# A Greasy Strand Face with an Acidic Rim: Fitting a Nanobody to a DUF2958 Protein

## The site and the starting loops

The target is a DUF2958 domain-containing protein from *Bacteroides uniformis*, and the sequence shown may be only one domain of it. Its binding site poses a mixed chemical problem. Strand residues such as L36, V39, W41, I54, V59 and I70 offer a nonpolar surface, which favors side chains that can bury themselves against it. Around that surface lie acidic residues, E64, E66, E74, D77 and E79, which are costly to cover unless something polar or positively charged answers them.

Target sequence: MCRLMTTQLAEALEGYPLYSQDGKGKEAVCRAVFALGPVRWFILEGNREDDDVILFGIVVGLMEDEYGYISLNELSDVELDLSAQGIGKLQVRQQ

The binder is a nanobody, a single antibody domain that reaches its target mainly through three loops, CDR1 to CDR3. Residues are numbered sequentially along each chain shown, not by an antibody scheme.

Starting binder sequence: QVQLVESGGGLVQAGGSLRLSCAVSGRTISKYAVGWFRQAPGKEREFVATIIVSYGLTLYADSVKGRFTISRDTAKNMVFLQMNSLKIEDTALYYCAVKVNAGGFGLRIPEEYDYWGQGTQVTVSS

Co-folded model of the target and the binder:
Amino acid sequence: MCRLMTTQLAEALEGYPLYSQDGKGKEAVCRAVFALGPVRWFILEGNREDDDVILFGIVVGLMEDEYGYISLNELSDVELDLSAQGIGKLQVRQQ
Amino acid sequence: QVQLVESGGGLVQAGGSLRLSCAVSGRTISKYAVGWFRQAPGKEREFVATIIVSYGLTLYADSVKGRFTISRDTAKNMVFLQMNSLKIEDTALYYCAVKVNAGGFGLRIPEEYDYWGQGTQVTVSS
């Protein structure tokens, strides 16, 4: 499993499979938060699917707030390259 | 009307470099993801790299990581693919594409991209 699939995440998603919070709107409960710089992924639901975990949540900090399904493997692989600023490459972390 | 135009392709010897450009018109790219895909004859379209333009988040196919670099120039509404250490296996028609839902699933999946260019040919010779 990828680096973001932790016991913490597994416990947070327990009881919250995909679609389990449909229709709740603003009353949906955030189960996990991932971050990279000012970007936040607020996770509502998720299922294990073969070698991946498919999450549903809202992305904040990319100009507009957007709901969407998120591959945990993709999320773990995205980078922010700050090498020109002397910092290096940053990756998503769970908060 | 969104239009994407790729340029910078050509014939290059193995080990060489090329820089592809994707010029987008009709909409600003600042809130979208812009990706590169490639298709060799007789093969399915393959993910190469993508950038979520607003914050500069990047994702690369394993086969190109360390050799290719995707970048953006939002003032010019352009995205670039710097291709170094080119291999014969990199020969393909290269497409840029725009994904409107930048934070959504499937950054590596061609069917998730909404607008496509016509492609620019890259041919790597021995």

In the starting model, the binder's K31 in CDR1 forms a salt bridge with the target's E64. CDR2 lays I52, Y55, L57 and L59 over the target's surface, while CDR3 contributes F105, L107 and R108. Both the structures and the binding outcomes below are computer estimates based on predicted interfaces; none has been measured.

Each mutant is built on the current lead, the best design so far, and replaces it only if predicted to bind better.

## CDR2 and the F105 pocket

The first mutant is I52A+F105I. In the starting binder, I52 in CDR2 packs against the target's L62. F105 in CDR3 lies against I54, Y69, I70 and S71, and its backbone hydrogen-bonds with that of Y69. Predicted effect of I52A+F105I on binding to the target: downward. The starting binder remains the lead. The model gives no trustworthy placement for either new residue. Both changes remove nonpolar bulk, a likely handicap on a greasy surface, but the pair cannot show which one matters more.

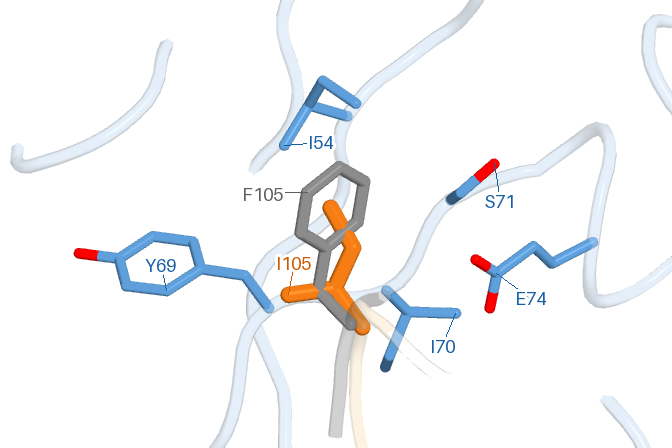
Close-up of F105I, with the old side chain gray, the new one orange and the target's I54, Y69, I70, S71 and E74 blue. These views use one predicted model apiece and draw its polar contacts as dashes; a bond that most other predictions lack is treated as absent in the text.

Next comes L59R+G103V. The binder's L59, in CDR2, packs on the target's D77 and V78; G103, in CDR3, lies only lightly against V59, L62, E66 and I70. L59R+G103V, applied to this binder, is predicted to yield a much looser binder of the target, so the lead stands. Arginine's positive charge might have seemed suited to D77, yet neither new residue settles into a reliable position. The contacts do not explain the loss, and the two changes are not separated.

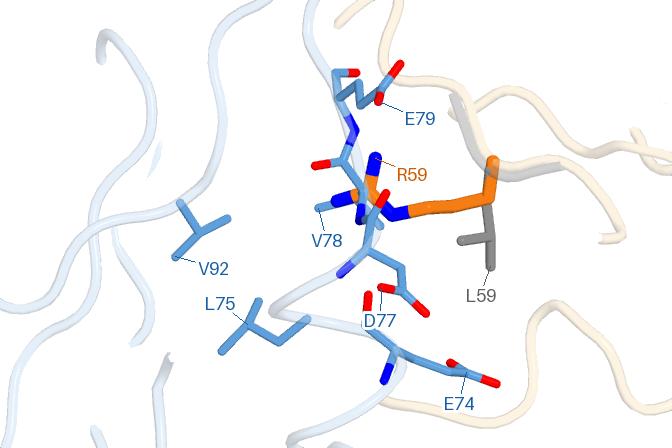
Close-up of L59R laid onto the earlier design's pose, near the target's E74, L75, D77, V78, E79 and V92.

F105W returns to the phenylalanine that rests on the target's I54, Y69, I70 and S71. If F105W goes ahead, the current lead is expected to be roughly matched as a binder of the target, and it is kept. The tryptophan packs on W41, I70, E74 and V78 instead. One large aromatic ring replaces another, which probably explains why little changes overall.

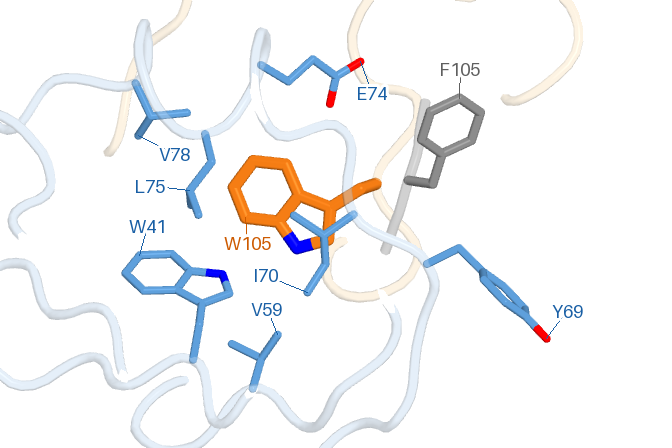
Close-up of F105W among the target's W41, V59, Y69, I70, E74, L75 and V78.

Y55W changes a CDR2 tyrosine that packs on the target's P38, V39 and L62. What Y55W does to binding, according to the model, is leave it much as it is; the lead does not change. Tryptophan keeps all three contacts and adds a side-chain hydrogen bond to the backbone of G61. Elsewhere, L59 now reaches E74, and F105 reaches W41 and V78. Both residues are large aromatics, so the likeness of the results is plausible, though the added contacts bring no predicted gain.

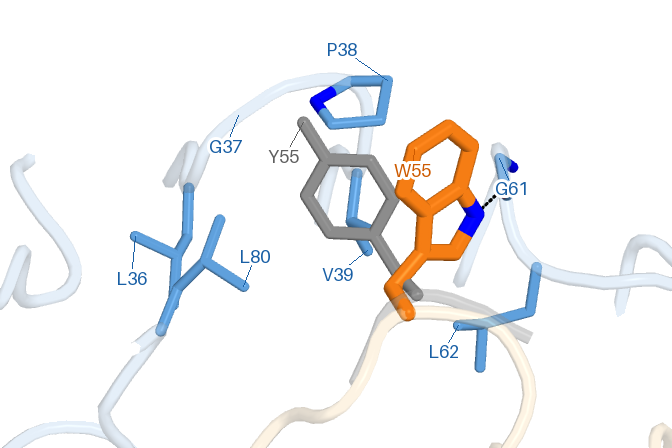
Close-up of Y55W beside the target's L36, G37, P38, V39, G61, L62 and L80.

L59Y+N101K pairs the CDR2 leucine on D77 and V78 with a CDR3 asparagine that just grazes the target's E66. Relative to the current lead, L59Y+N101K makes the modelled interaction neither clearly stronger nor clearly weaker, and the lead carries on. Y59 keeps its old contacts and adds E74. K101 stays at the margin, near E66 and Y67, while R108 loses its salt bridge with D77. These shifts may offset one another, but the pair does not reveal how.

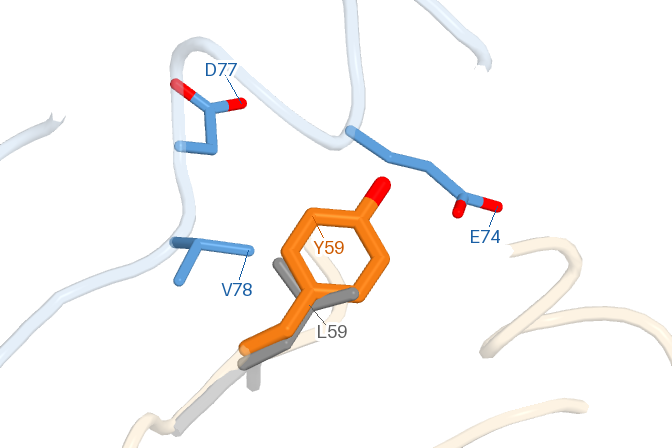
Close-up of L59Y with the target's E74, D77 and V78.

## The CDR3 backbone beside E74

L107P alters a residue whose listed contact comes from its backbone, which hydrogen-bonds to the target's E74. The L107P mutant's affinity probably sinks far below that of the current lead, which is retained. The model cannot place P107 with confidence. Proline's ring restricts the backbone, a likely problem where the backbone itself makes the contact.

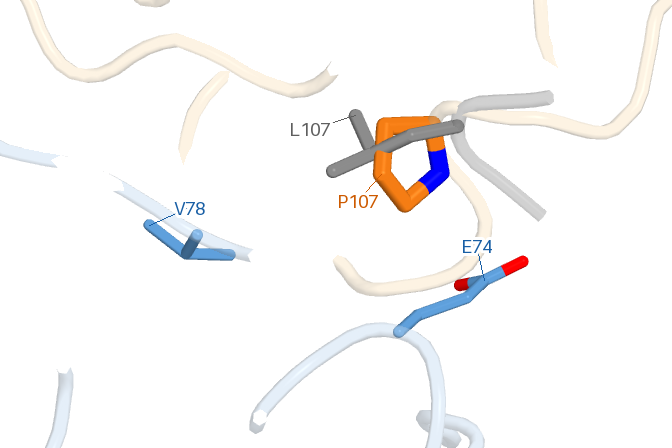
Close-up of L107P near the target's E74 and V78.

F105P tests the same kind of residue two positions earlier, where phenylalanine packs on I54, Y69, I70 and S71 and pairs through its backbone with Y69. Predicted effect of F105P on binding to the target: downward. The lead is unchanged, and the new residue has no dependable pose. Proline is smaller than phenylalanine and has no aromatic ring, so it probably covers this nonpolar surface less well.

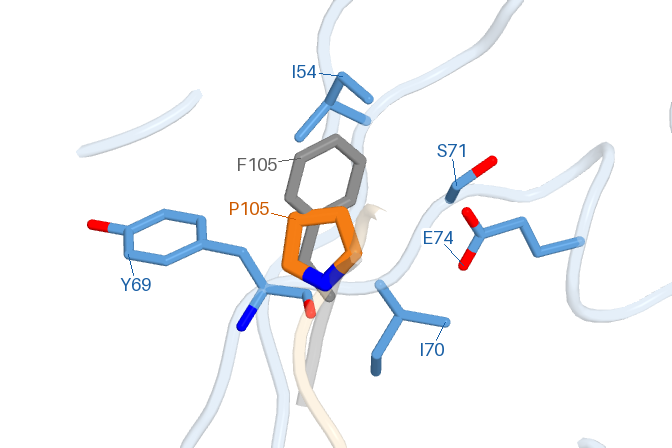
Close-up of F105P with the target's I54, Y69, I70, S71 and E74.

## CDR2 over L62 and M63

S54Y changes a small, polar CDR2 residue that makes only slight contact with the target's L62 and M63. S54Y, applied to this binder, is predicted to yield a tighter binder of the target, and it becomes the current lead. Y54 now packs squarely on both residues. A large aromatic side chain probably buries more of this nonpolar patch than serine can.

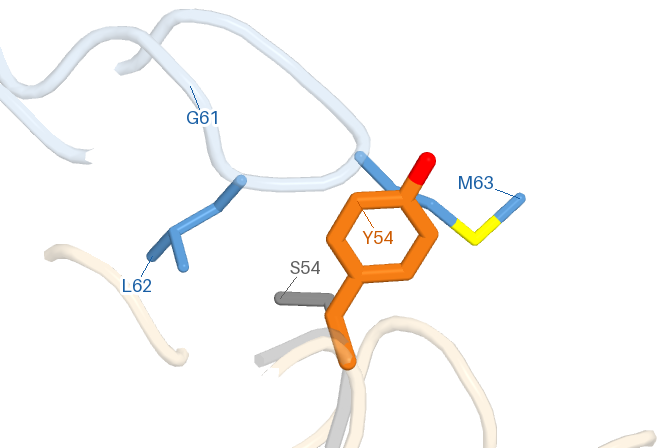
Close-up of S54Y over the target's G61, L62 and M63.

## The acidic helix and the CDR2 turn

With Y54 in place, R108S changes the CDR3 arginine that packs on the target's E74, hydrogen-bonds to it through its backbone, and forms a salt bridge with D77. If R108S goes ahead, the current lead is expected to be about matched as a binder of the target; it stays in place. Serine loses the salt bridge but keeps the backbone hydrogen bond and adds another hydrogen bond to E74. That small, polar replacement may be enough to make up for the lost charge.

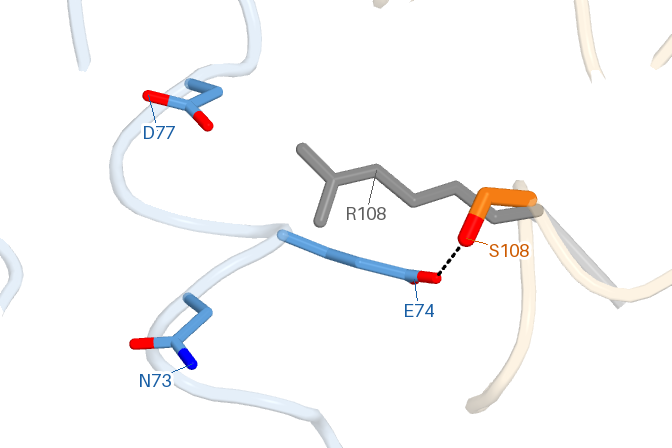
Close-up of R108S facing the target's N73, E74 and D77.

G56L gives a side chain to a CDR2 glycine that lies lightly against the target's E79 and L80. What G56L does to binding, by prediction, is weaken it, so the lead holds. L56 still makes only light contact, now also with D81. Y55 picks up G61, but I52 loses its packing on L62. The added bulk probably disturbs the neighboring fit without earning a firm contact of its own.

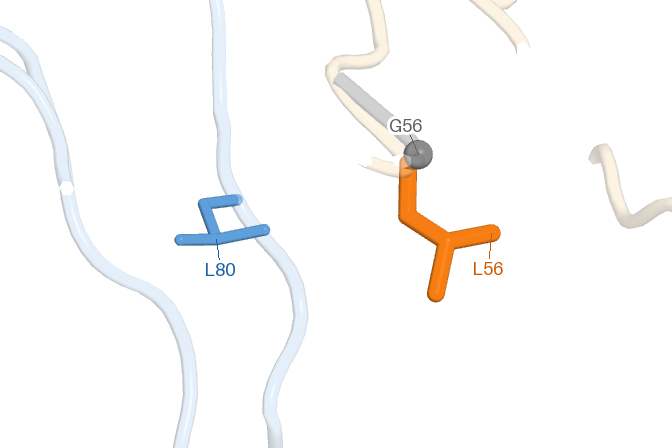
Close-up of G56L beside the target's L80.

L107P is tried again, this time with Y54 present; the leucine's backbone still hydrogen-bonds to the target's E74. Relative to the current lead, L107P makes the predicted interaction with the target far weaker, and the lead is kept. Again P107 has no reliable placement. The same inference applies: a restricted backbone suits this position poorly, and Y54 does not rescue it.

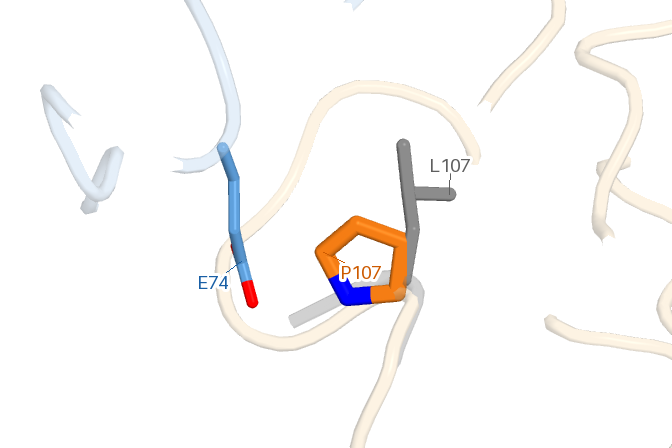
Close-up of L107P near the target's E74, in the binder carrying Y54.

G56Y places a larger, aromatic side chain at the glycine near E79 and L80. The G56Y mutant's affinity probably sinks far below that of the current lead, which goes forward unaltered. Y56 only skims E79, L80 and D81. Y55 gains packing on G61 and L62, while I52 again loses L62. Size is the likely difficulty here too.

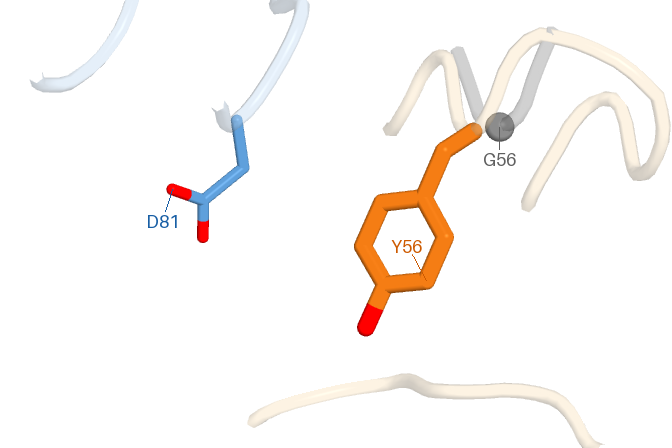
Close-up of G56Y near the target's D81.

R108Y replaces the same arginine that contacts E74 and D77, this time with an aromatic residue. Predicted effect of R108Y on binding to the target: strongly downward. The lead remains. No credible pose emerges for Y108. Since the small serine is tolerated here, loss of positive charge alone is an unlikely cause; the bulk of the tyrosine is a more plausible one.

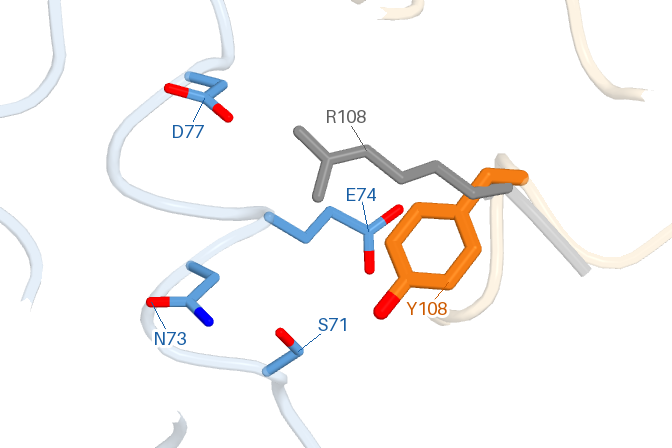
Close-up of R108Y near the target's S71, N73, E74 and D77.

## CDR3 along E66 and Y69

G104T changes a CDR3 glycine that lies loosely beside the target's E66 and Y69. G104T, applied to this binder, is predicted to yield a tighter binder of the target and becomes the current lead. T104 packs on G68. Nearby, the backbones of A102 and G103 gain hydrogen bonds to E66 and W41, and L107 packs on E74. A modest side chain probably fills space that glycine leaves open.

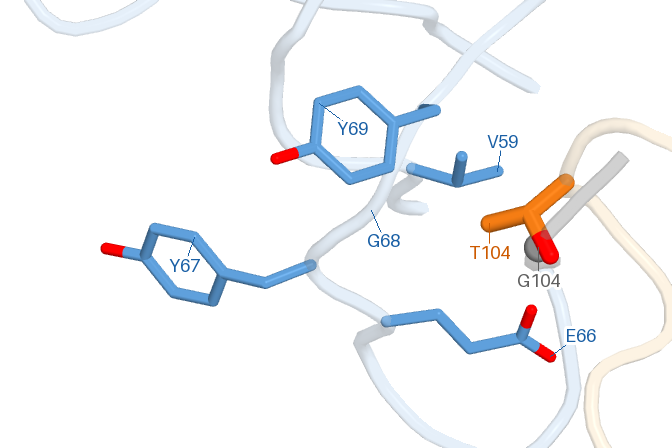
Close-up of G104T with the target's V59, E66, G68 and Y69, and with Y67 alongside.

G103F alters the neighboring glycine, whose backbone hydrogen-bonds to the target's W41 and E66. If G103F goes ahead, the current lead is expected to be the better binder of the target, and it is retained. F103 packs on V59, and Y55 gains G61, but the hydrogen bonds from G103 and A102 disappear, as does I52's packing on L62. The large ring probably costs more in displaced contacts than it gains.

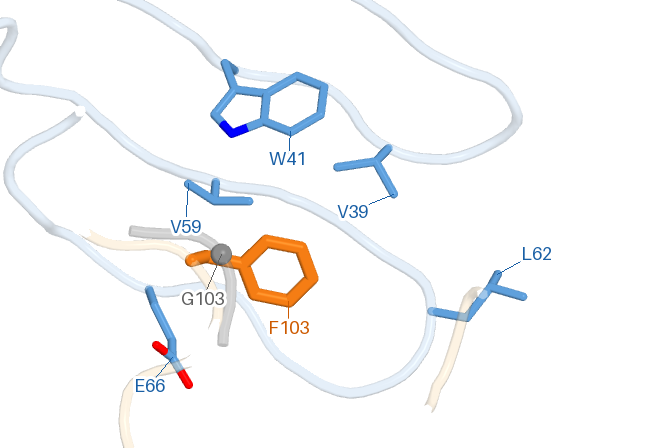
Close-up of G103F among the target's V39, W41, V59, L62 and E66.

G106L changes another CDR3 glycine, one whose backbone hydrogen-bonds to the target's E74. What G106L does to binding, in the model, is strengthen it, and the mutant becomes the current lead. L106 packs on Y69, as does T104. F105 gains W41 and a backbone pairing with S71, though its side chain no longer packs there. Hydrogen bonds from positions 102, 103 and 106 are lost. Added nonpolar contact with Y69 probably outweighs them.

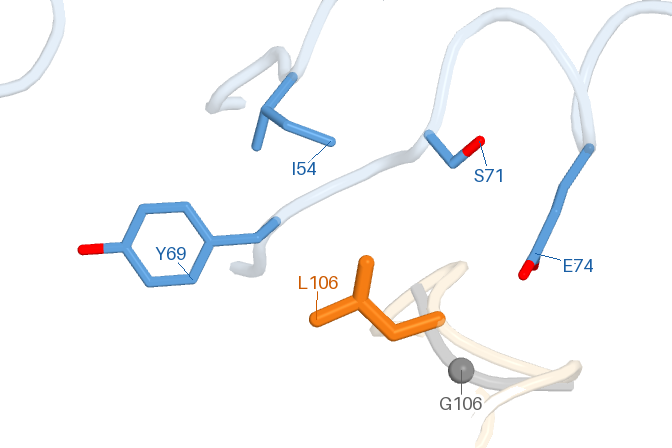
Close-up of G106L with the target's I54, Y69, S71 and E74.

## The P38 edge and the E66 rim

Y55L+N101D joins a CDR2 tyrosine packed on the target's P38, V39 and L80 with a CDR3 asparagine that brushes E66 and Y67. Relative to the current lead, Y55L+N101D makes the predicted interaction with the target stronger, and this double mutant is carried forward. Yet L55 packs only on P38, and D101 brings a negative charge close to that of E66. The listed contacts do not explain the gain, and neither change can be credited alone.

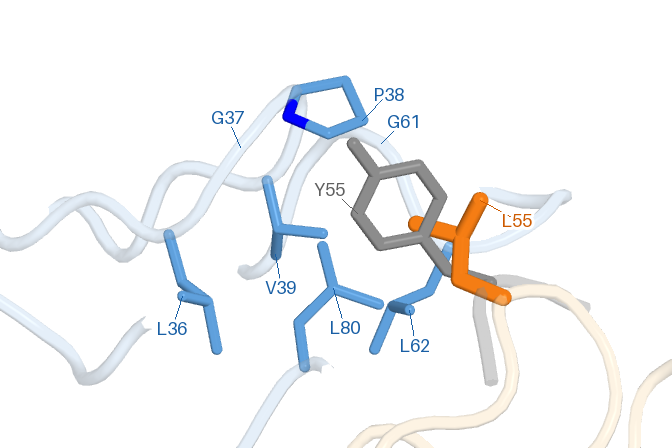
Close-up of Y55L beside the target's L36, G37, P38, V39, G61, L62 and L80.

## The assembled interface

The last lead is the best design overall, predicted to bind far more strongly than the starting binder. It carries S54Y, Y55L, N101D, G104T and G106L.

Final binder sequence: QVQLVESGGGLVQAGGSLRLSCAVSGRTISKYAVGWFRQAPGKEREFVATIIVYLGLTLYADSVKGRFTISRDTAKNMVFLQMNSLKIEDTALYYCAVKVDAGTFLLRIPEEYDYWGQGTQVTVSS

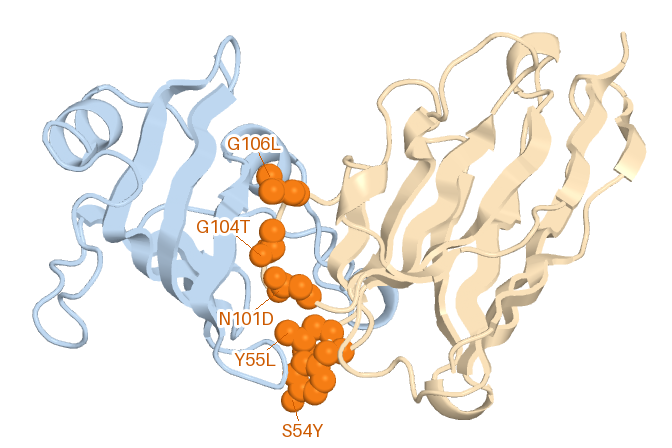
The whole final complex, with the target pale blue, the binder pale orange and the side chains that differ from the start shown as orange spheres.

## What this target wants from a binder

The predictions favor broad nonpolar cover in the middle of the site and a well-kept backbone along CDR3. At position 105, a large aromatic residue looks best: phenylalanine and tryptophan perform alike, proline does worse, and isoleucine does worse in a pair with I52A. In the final model, F105 packs on the target's W41, I70, L75 and V78. Position 54 favors tyrosine over L62 and M63.

Glycines need individual judgment. Threonine at 104 and leucine at 106 are predicted to help, and both pack on Y69 in the final model. Position 56 appears to want glycine, since leucine and tyrosine both hurt. Position 103 probably does too: phenylalanine weakens binding, while valine was tried only alongside L59R.

Near E74, position 107 should avoid proline, which fails badly in both backgrounds. Position 108 accepts arginine or serine but not tyrosine, so the salt bridge with D77 seems useful to draw but not essential. K31, which pairs with E64, was never varied.

Other positions remain open. At 59, tyrosine is tolerated alongside N101K, whereas arginine appears only in a much weaker pair. At 55, tryptophan matches tyrosine, and leucine appears only in the favorable pair with N101D. Opposite E66, a lysine brings no clear gain and an aspartate sits in a better design, so simple charge matching is a poor guide there until each change is tested alone.